# An antibody Fv against the helical surface of ribosomal protein bS20c

The target was bS20c, a protein of the small subunit of the chloroplast ribosome in red algae (Rhodophyta). Its site was largely helical, with hydrophobic side chains among charged and polar ones.

Target sequence: MAKNLSAIKRIKTSERNRLINRKYKSVVKTLTKRCLMNIENLENSNLNDVQLSISQVYSKIDKAIKKGAFHPNTGARKKARLARIFAYAQKQQN

Starting Fv: VH: EVQLVESGGGLVQPGGSLRLSCAASGFTVSSYDMSWVRQAPGKGLEWVATIKKKGGSTYYLDSVKGRFTISRDSSKNTLYLQMNSLRAEDTAVYYCAPDGPVFNGYWGQGTLVTVSS VL: DIQMTQSPSSLSASVGDRVTITCKASQNNSDLSAWYQQKPGKAPKTLIYLASNLQTGVPSRFSGSGSGTDFTLTISSLQPEDFATYFCLQRGLNSLTFGQGTKVEIK

Predicted complex (target, then binder):
Amino acid sequence: MAKNLSAIKRIKTSERNRLINRKYKSVVKTLTKRCLMNIENLENSNLNDVQLSISQVYSKIDKAIKKGAFHPNTGARKKARLARIFAYAQKQQN
Amino acid sequence: EVQLVESGGGLVQPGGSLRLSCAASGFTVSSYDMSWVRQAPGKGLEWVATIKKKGGSTYYLDSVKGRFTISRDSSKNTLYLQMNSLRAEDTAVYYCAPDGPVFNGYWGQGTLVTVSS
Amino acid sequence: DIQMTQSPSSLSASVGDRVTITCKASQNNSDLSAWYQQKPGKAPKTLIYLASNLQTGVPSRFSGSGSGTDFTLTISSLQPEDFATYFCLQRGLNSLTFGQGTKVEIK
């Protein structure tokens, strides 16, 4: 009886964690795409708004790492890629 | 819904001229970098020209520089390619597309240009 | 200007095979790379943008990766509708450069 209840609890906890991880991955994906669109239009955009968009992606990546949705190395790669794309966009303005 | 419709292709003799048009809907042409890309029969894709969203700076494939002019008309939301001094090697299907690293994935059906005696 | 080498030029494969196509660029811009699919008589279709992002509606069997000057397109399990020609793209500062294409044929 107690073993069966413990197994059911583990199944429910695993499903909740999977859903939380999926939500964080989805939000990071969505925010990243929005941020990349803002970076693409940097010449027609307020620089502060673009930088805020980048900060929002970084913050959500850090939250996703804290919640276990991403390995820290995965988060670092996502941040580095976003930074390289932003640097490219800034070079195109000059 | 994003849509691109190329037109203005046809048969022309060497040395002749054509103007291609690309009518866009679902986005503003002047808000994005826009390019012409061509494909000769049985060959790969070749970039031809780009007009930048900011300032309208233009860039060209070396072999068309001085002969082709990319332009846009914001009031008609239309991209153009003026092709002068046409050569047989310019024979291709010509596509227009937004060429941003993120805003992409939209291609017209192309318009055929045939340069032949 | 970007120099671009796409390999192989063609390949023969069976349904279910794993296929990998590679591009090497002369400049370190692989994060801005893209991949296109083209069937005869049709306009190109974007599969991958920014090296690894799937375009809307593209099946998950397609994947892209890139590092430095090298980038790849992988089809994990080839399907009948995937027999086509594939092109890579690299974005330079003032130009675009396409690879010469890879024709994927049925074995």

All structures and binding outcomes here came from computation, not measurement. Numbering is sequential along each chain; binder residues are marked VH or VL, and unmarked residues belong to the target.

In the starting model, VH Val102 lay against Leu36, Met37 and Glu40, and the backbone of its loop, CDR-H3, hydrogen-bonded to Glu40. VL Leu50 covered Leu36 and Ile85, VL Leu32 met Tyr88, and VL Asp31 formed a salt bridge with Arg84.

## CDR-H2 and the acidic edge

With VH Lys54→Asp, predicted affinity fell below that of the starting design, the first running best. The lysine had rested against Glu43, and the candidate could not be placed reliably on the target. Repulsion between the new carboxylate and Glu43 was a plausible cause.

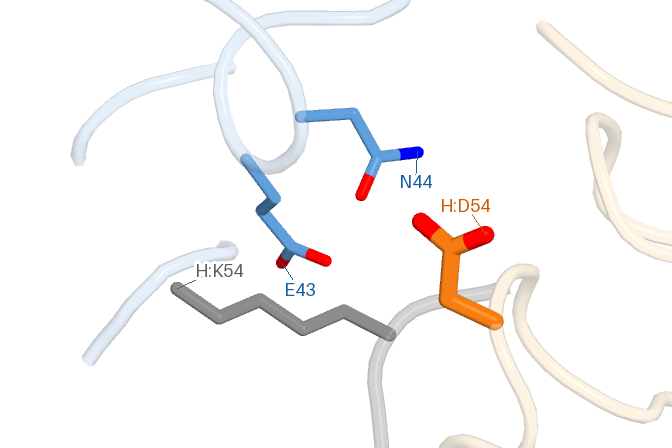
VH Lys54→Asp on the earlier pose near Glu43 and Asn44, with the old side chain gray, the new one orange and target residues blue. Here and below, any dashes link polar atoms that lie close in one sampled model; the text follows the consensus of the predictions, so the two can differ.

VH Lys53→Tyr/VH Gly100→Asn/VL Asn29→Asp/VL Tyr49→Gln, compared with the running best, was predicted to reduce affinity. VH Lys53 had hydrogen-bonded to the backbone of Glu40, while the other three had made little or no contact. No dependable pose emerged, and no single replacement could be blamed.

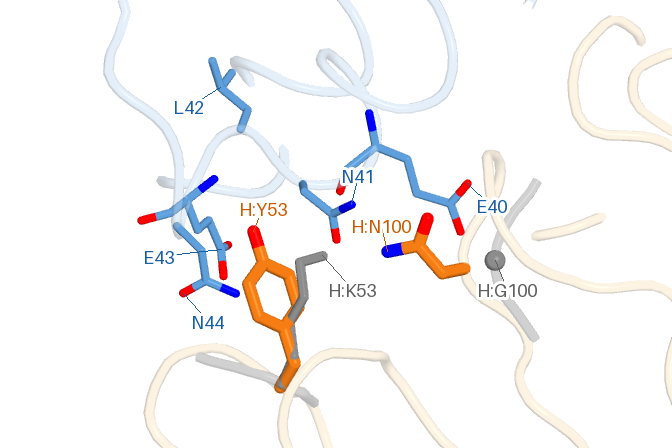
VH Lys53→Tyr/VH Gly100→Asn on the earlier pose, beside the target stretch from Glu40 to Asn44.

## The VL loops along Arg81 and Tyr88

Introducing VL Ser52→Met brought no real shift in predicted binding. Methionine lay against Arg81, which serine had only grazed, but the added contact apparently counted for little, and serine was kept.

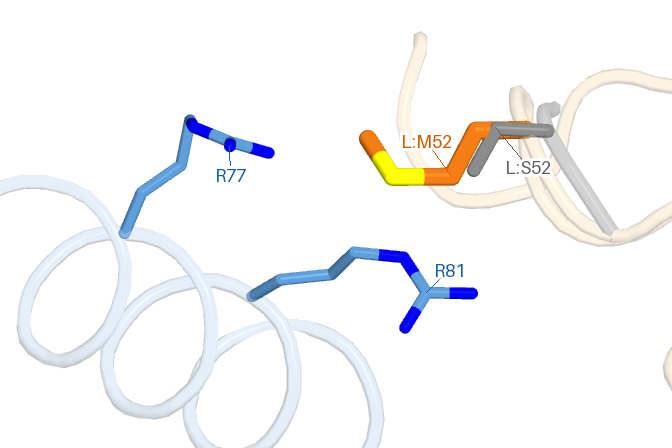
VL Ser52→Met beside Arg77 and Arg81.

With VL Leu50→Ile/VL Arg91→Val/VL Gly92→Ser/VL Leu93→Asp, computed affinity stayed about where it was. VL Ile50 still covered Leu36 and Ile85, but backbone hydrogen bonds to Arg81, Tyr88 and Gln92 disappeared, as did the bond from VL Asn53 to Arg81. In exchange, VL Asp93 bonded to Tyr88, and VL Asp31 and VL Ser52 engaged Arg81. Gains seemingly balanced losses, and the starting design remained the running best.

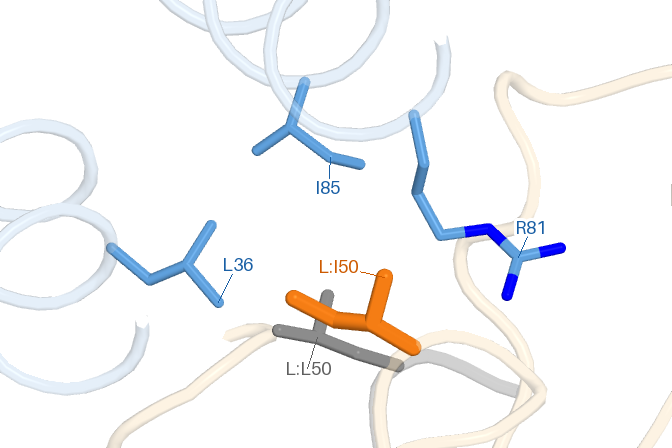
VL Leu50→Ile among Leu36, Arg81 and Ile85.

Against that design, VH Asp33→Asn/VL Leu32→Tyr/VL Ala51→Leu/VL Leu93→Ile was predicted to enhance affinity. VL Tyr32 kept the contact with Tyr88 and also reached Ile85, hydrogen-bonding to its backbone. VL Ile93 leaned on Tyr88, where leucine had lain on Lys91 and Gln92, and added a backbone hydrogen bond to it. VL Asn29 also met Tyr88, while the other two replacements made no lasting contact. Fuller enclosure of the Tyr88 ring may have helped, although no replacement was tested alone. All four were carried forward.

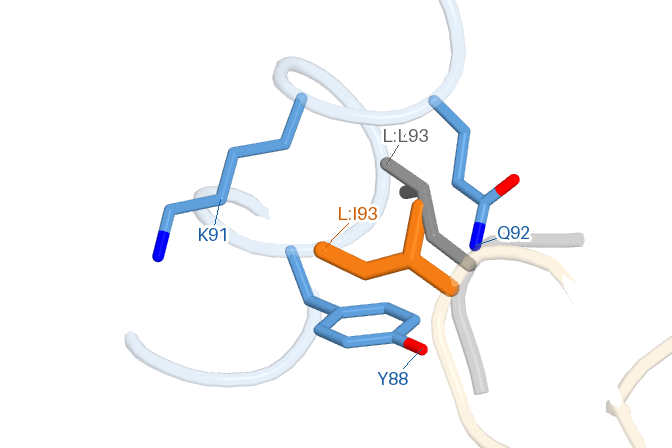
VL Leu93→Ile beside Tyr88, Lys91 and Gln92.

Introducing VL Ser52→Asn left modelled binding essentially unchanged, and it was not adopted. Asparagine, like serine, only brushed Arg81. Elsewhere, VL Asn53 lost its hydrogen bond to Arg81 and VH Lys53 gained one to the backbone of Leu42.

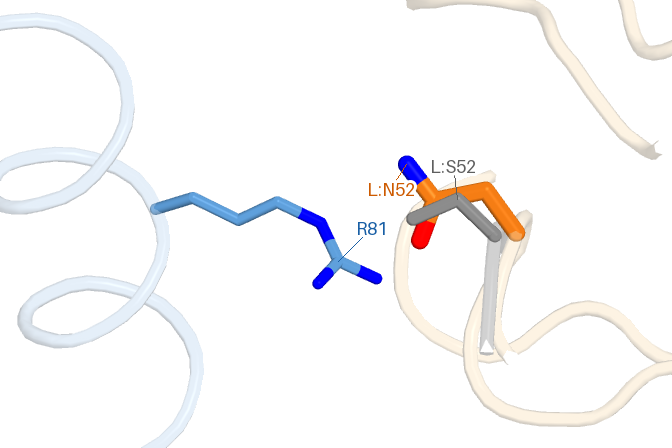
VL Ser52→Asn next to Arg81.

With VH Tyr32→Glu/VH Lys53→Gly/VL Asp31→Ser/VL Gly92→Ile, predicted affinity fell sharply. The candidate lacked the side chains that had bonded to the Glu40 backbone and paired with Arg84. It also put an acid near Glu40 and a branched residue where glycine had made a backbone bond to Tyr88. Any of these could have mattered, but no trustworthy pose was obtained.

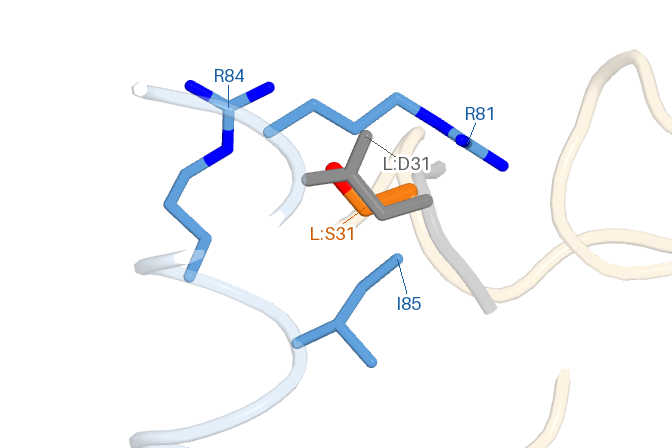
VL Asp31→Ser on the earlier pose, with Arg81, Arg84 and Ile85.

VL Asn29→Gln, compared with the running best, was predicted to strengthen binding and was retained. Asparagine had lain against Tyr88, whereas glutamine merely skimmed Lys91, so its own contacts did not explain the gain. The pose shifted, however, bringing VH Pro101 onto Tyr88 and Ala89 and VH Tyr32 onto Glu40. Lost in the move were the contact of VH Val102 with Met37, the salt bridge of VL Asp31 with Arg84 and the hydrogen bond of VL Tyr32 to Ile85.

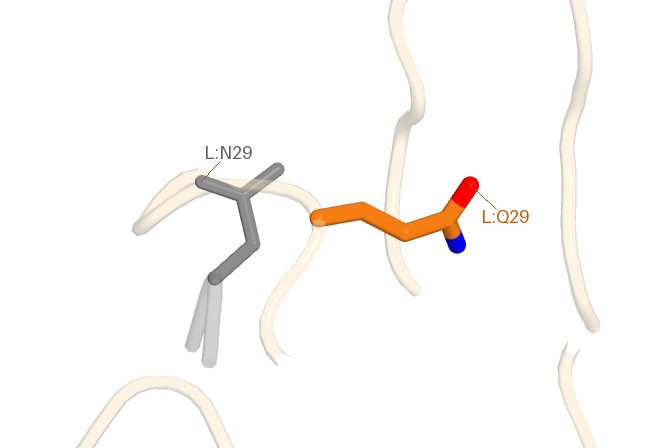
VL Asn29→Gln with the old binder laid onto the new pose and no target residue close enough to draw.

## The CDR3 loops and the helical face

Introducing VH Pro101→Leu improved predicted binding and gave a new running best. Proline had touched Glu40, Tyr88 and Ala89; leucine spanned Ile39, Glu40, Ile85 and Tyr88 and made a backbone hydrogen bond to Glu40. Its longer hydrophobic reach and its backbone NH, which proline lacks, may both have helped. The pose shifted again: VH Asn33 and VH Lys52 bonded to the backbone of Gln92, while VH Lys54 left Glu43.

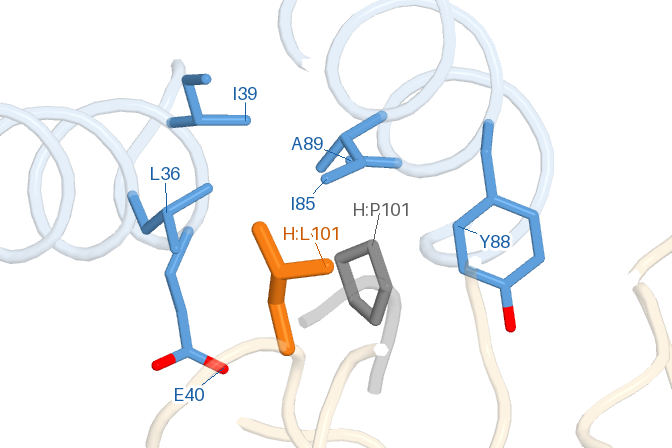
VH Pro101→Leu among Leu36, Ile39, Glu40, Ile85, Tyr88 and Ala89.

With VH Leu101→Ile, computed affinity held roughly level, and leucine stayed. Isoleucine kept the backbone bond to Glu40 and lay on Tyr88 and Ala89, without reaching Ile39 or Ile85. This suggested that the bond and an aliphatic contact with Tyr88 mattered more than exact shape.

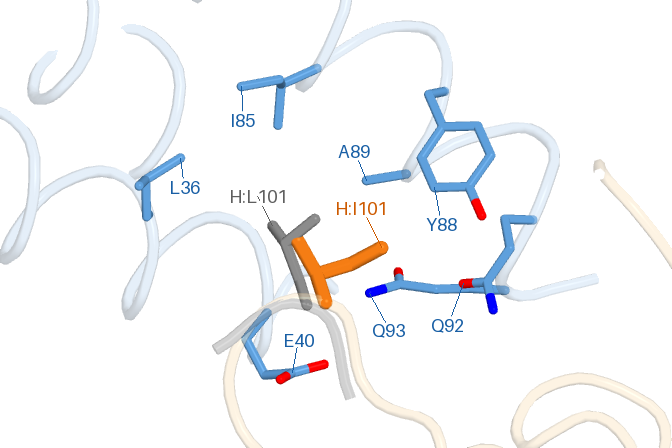
VH Leu101→Ile with nearby residues including Glu40, Ile85, Tyr88 and Ala89.

VL Gly92→Ser was predicted to preserve the affinity of the running best and was not taken up. Serine lost the backbone hydrogen bond to Tyr88 and scarcely touched that residue, so the bond appeared dispensable.

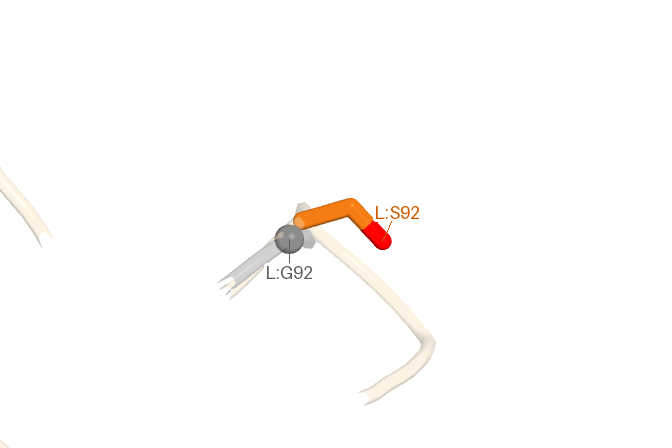
VL Gly92→Ser, with no target residue near enough to be shown.

## The CDR1 and CDR2 loops and the target's C-terminal region

Introducing VH Lys53→Tyr/VH Gly100→Tyr/VL Leu51→Arg/VL Leu54→Phe produced a steep decline in predicted binding. VH Lys53 had bonded to the Glu40 backbone and rested on Gln93, while the other positions had been marginal or out of contact. The candidate had no reliable pose. Loss of the lysine, crowding near Glu40 and a positive charge near Arg81 were all possible causes.

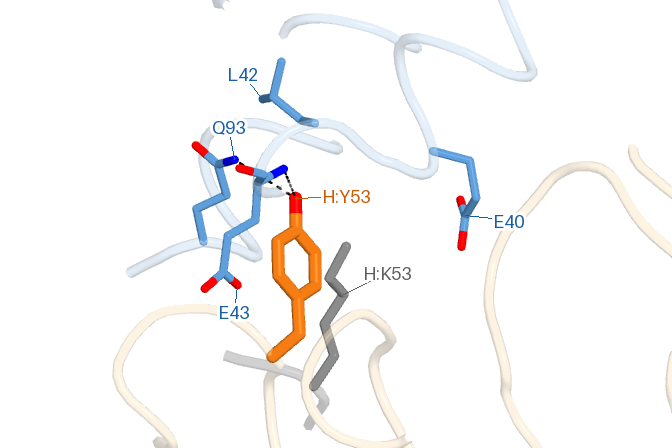
VH Lys53→Tyr near Glu40, Leu42, Glu43 and Gln93.

With VH Ser57→Tyr/VH Gly100→Arg/VL Tyr32→Met/VL Leu51→His, modelled affinity dropped far below that of the running best. VH Arg100 gained a salt bridge with Glu40, VL Met32 still covered Ile85 and Tyr88, and the other two remained peripheral. However, VH Tyr32 left Glu40, and VH Asn33 and VH Lys52 lost their bonds to Gln92. The new ion pair apparently could not offset the other changes.

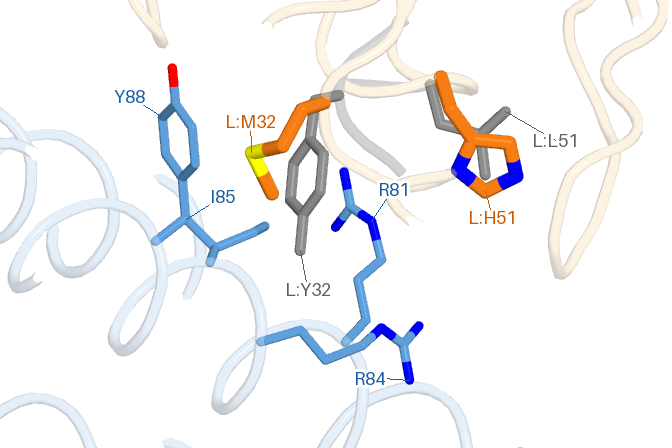
VL Tyr32→Met/VL Leu51→His beside Arg81, Arg84, Ile85 and Tyr88.

VL Tyr32→Ile, compared with the running best, was predicted to weaken binding. Isoleucine touched the same residues, Ile85 and Tyr88, but distant contacts changed. VH Asn33 lost Gln92, VH Lys52 lost Asn94, and VH Lys53 traded Gln93 for a salt bridge with Glu43. The aromatic ring may therefore have helped orient the Fv so that VH could hold the target's C-terminal end.

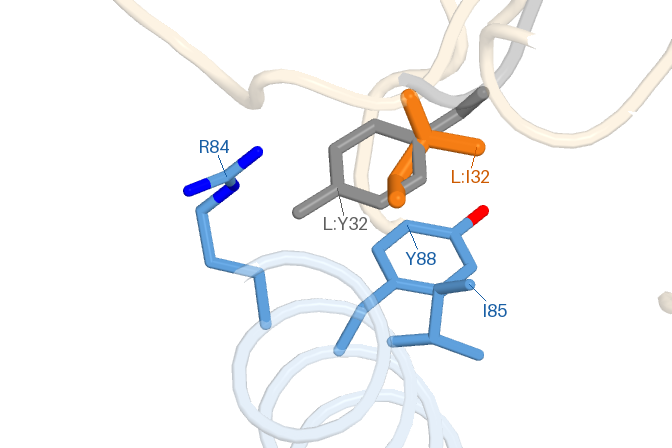
VL Tyr32→Ile beside Arg84, Ile85 and Tyr88.

Introducing VH Lys54→Met made no appreciable difference to predicted binding, and lysine was kept. Methionine preserved the backbone-to-backbone hydrogen bond with Gln93 and the contact with Asn94, and also lay against Gln93. In this pose, a positive charge seemed unnecessary there.

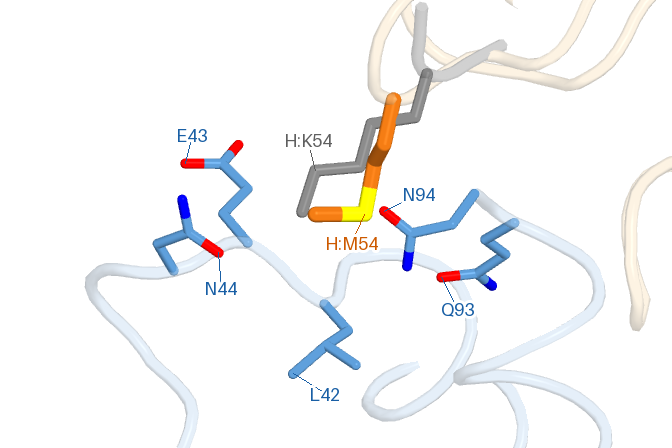
VH Lys54→Met near Leu42, Glu43, Asn44, Gln93 and Asn94.

## The interface as a whole

The best design combined VH Asp33→Asn/VH Pro101→Leu with VL Asn29→Gln/VL Leu32→Tyr/VL Ala51→Leu/VL Leu93→Ile. It was predicted to bind far better than the start, with moderate confidence in the modelled interface.

Final Fv: VH: EVQLVESGGGLVQPGGSLRLSCAASGFTVSSYNMSWVRQAPGKGLEWVATIKKKGGSTYYLDSVKGRFTISRDSSKNTLYLQMNSLRAEDTAVYYCAPDGLVFNGYWGQGTLVTVSS VL: DIQMTQSPSSLSASVGDRVTITCKASQNQSDYSAWYQQKPGKAPKTLIYLLSNLQTGVPSRFSGSGSGTDFTLTISSLQPEDFATYFCLQRGINSLTFGQGTKVEIK

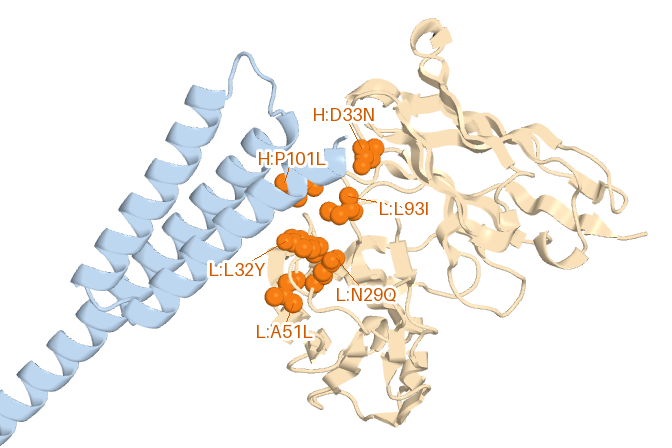
The final complex, with the target pale blue, the binder pale orange and side chains that differ from the start as orange spheres.

The predictions favored hydrophobic cover for Leu36, Met37, Ile85 and Tyr88, together with backbone hydrogen bonds from VH residues 101 to 103 to Glu40. VH position 101 did best with leucine or isoleucine, and VL position 32 with tyrosine, while VH Val102, VL Leu50 and VL Ile93 completed the cover. Glutamine was preferred to asparagine at VL position 29, perhaps through its effect on the pose.

Around this core, the favored model used polar side chains. VH Asn33 and VH Lys52 held the backbone of Gln92, VH Lys53 held that of Glu40, and VL Asp31 paired with Arg81 and Arg84. VL position 52 tolerated methionine or asparagine, VL position 92 serine, and VH position 54 methionine.

The predictions disfavored aspartate at VH position 54 and isoleucine at VL position 32. Every candidate that replaced VH Lys53 or enlarged VH Gly100 also fared worse, though always alongside other replacements, so they tentatively favored keeping that lysine and glycine beside Glu40.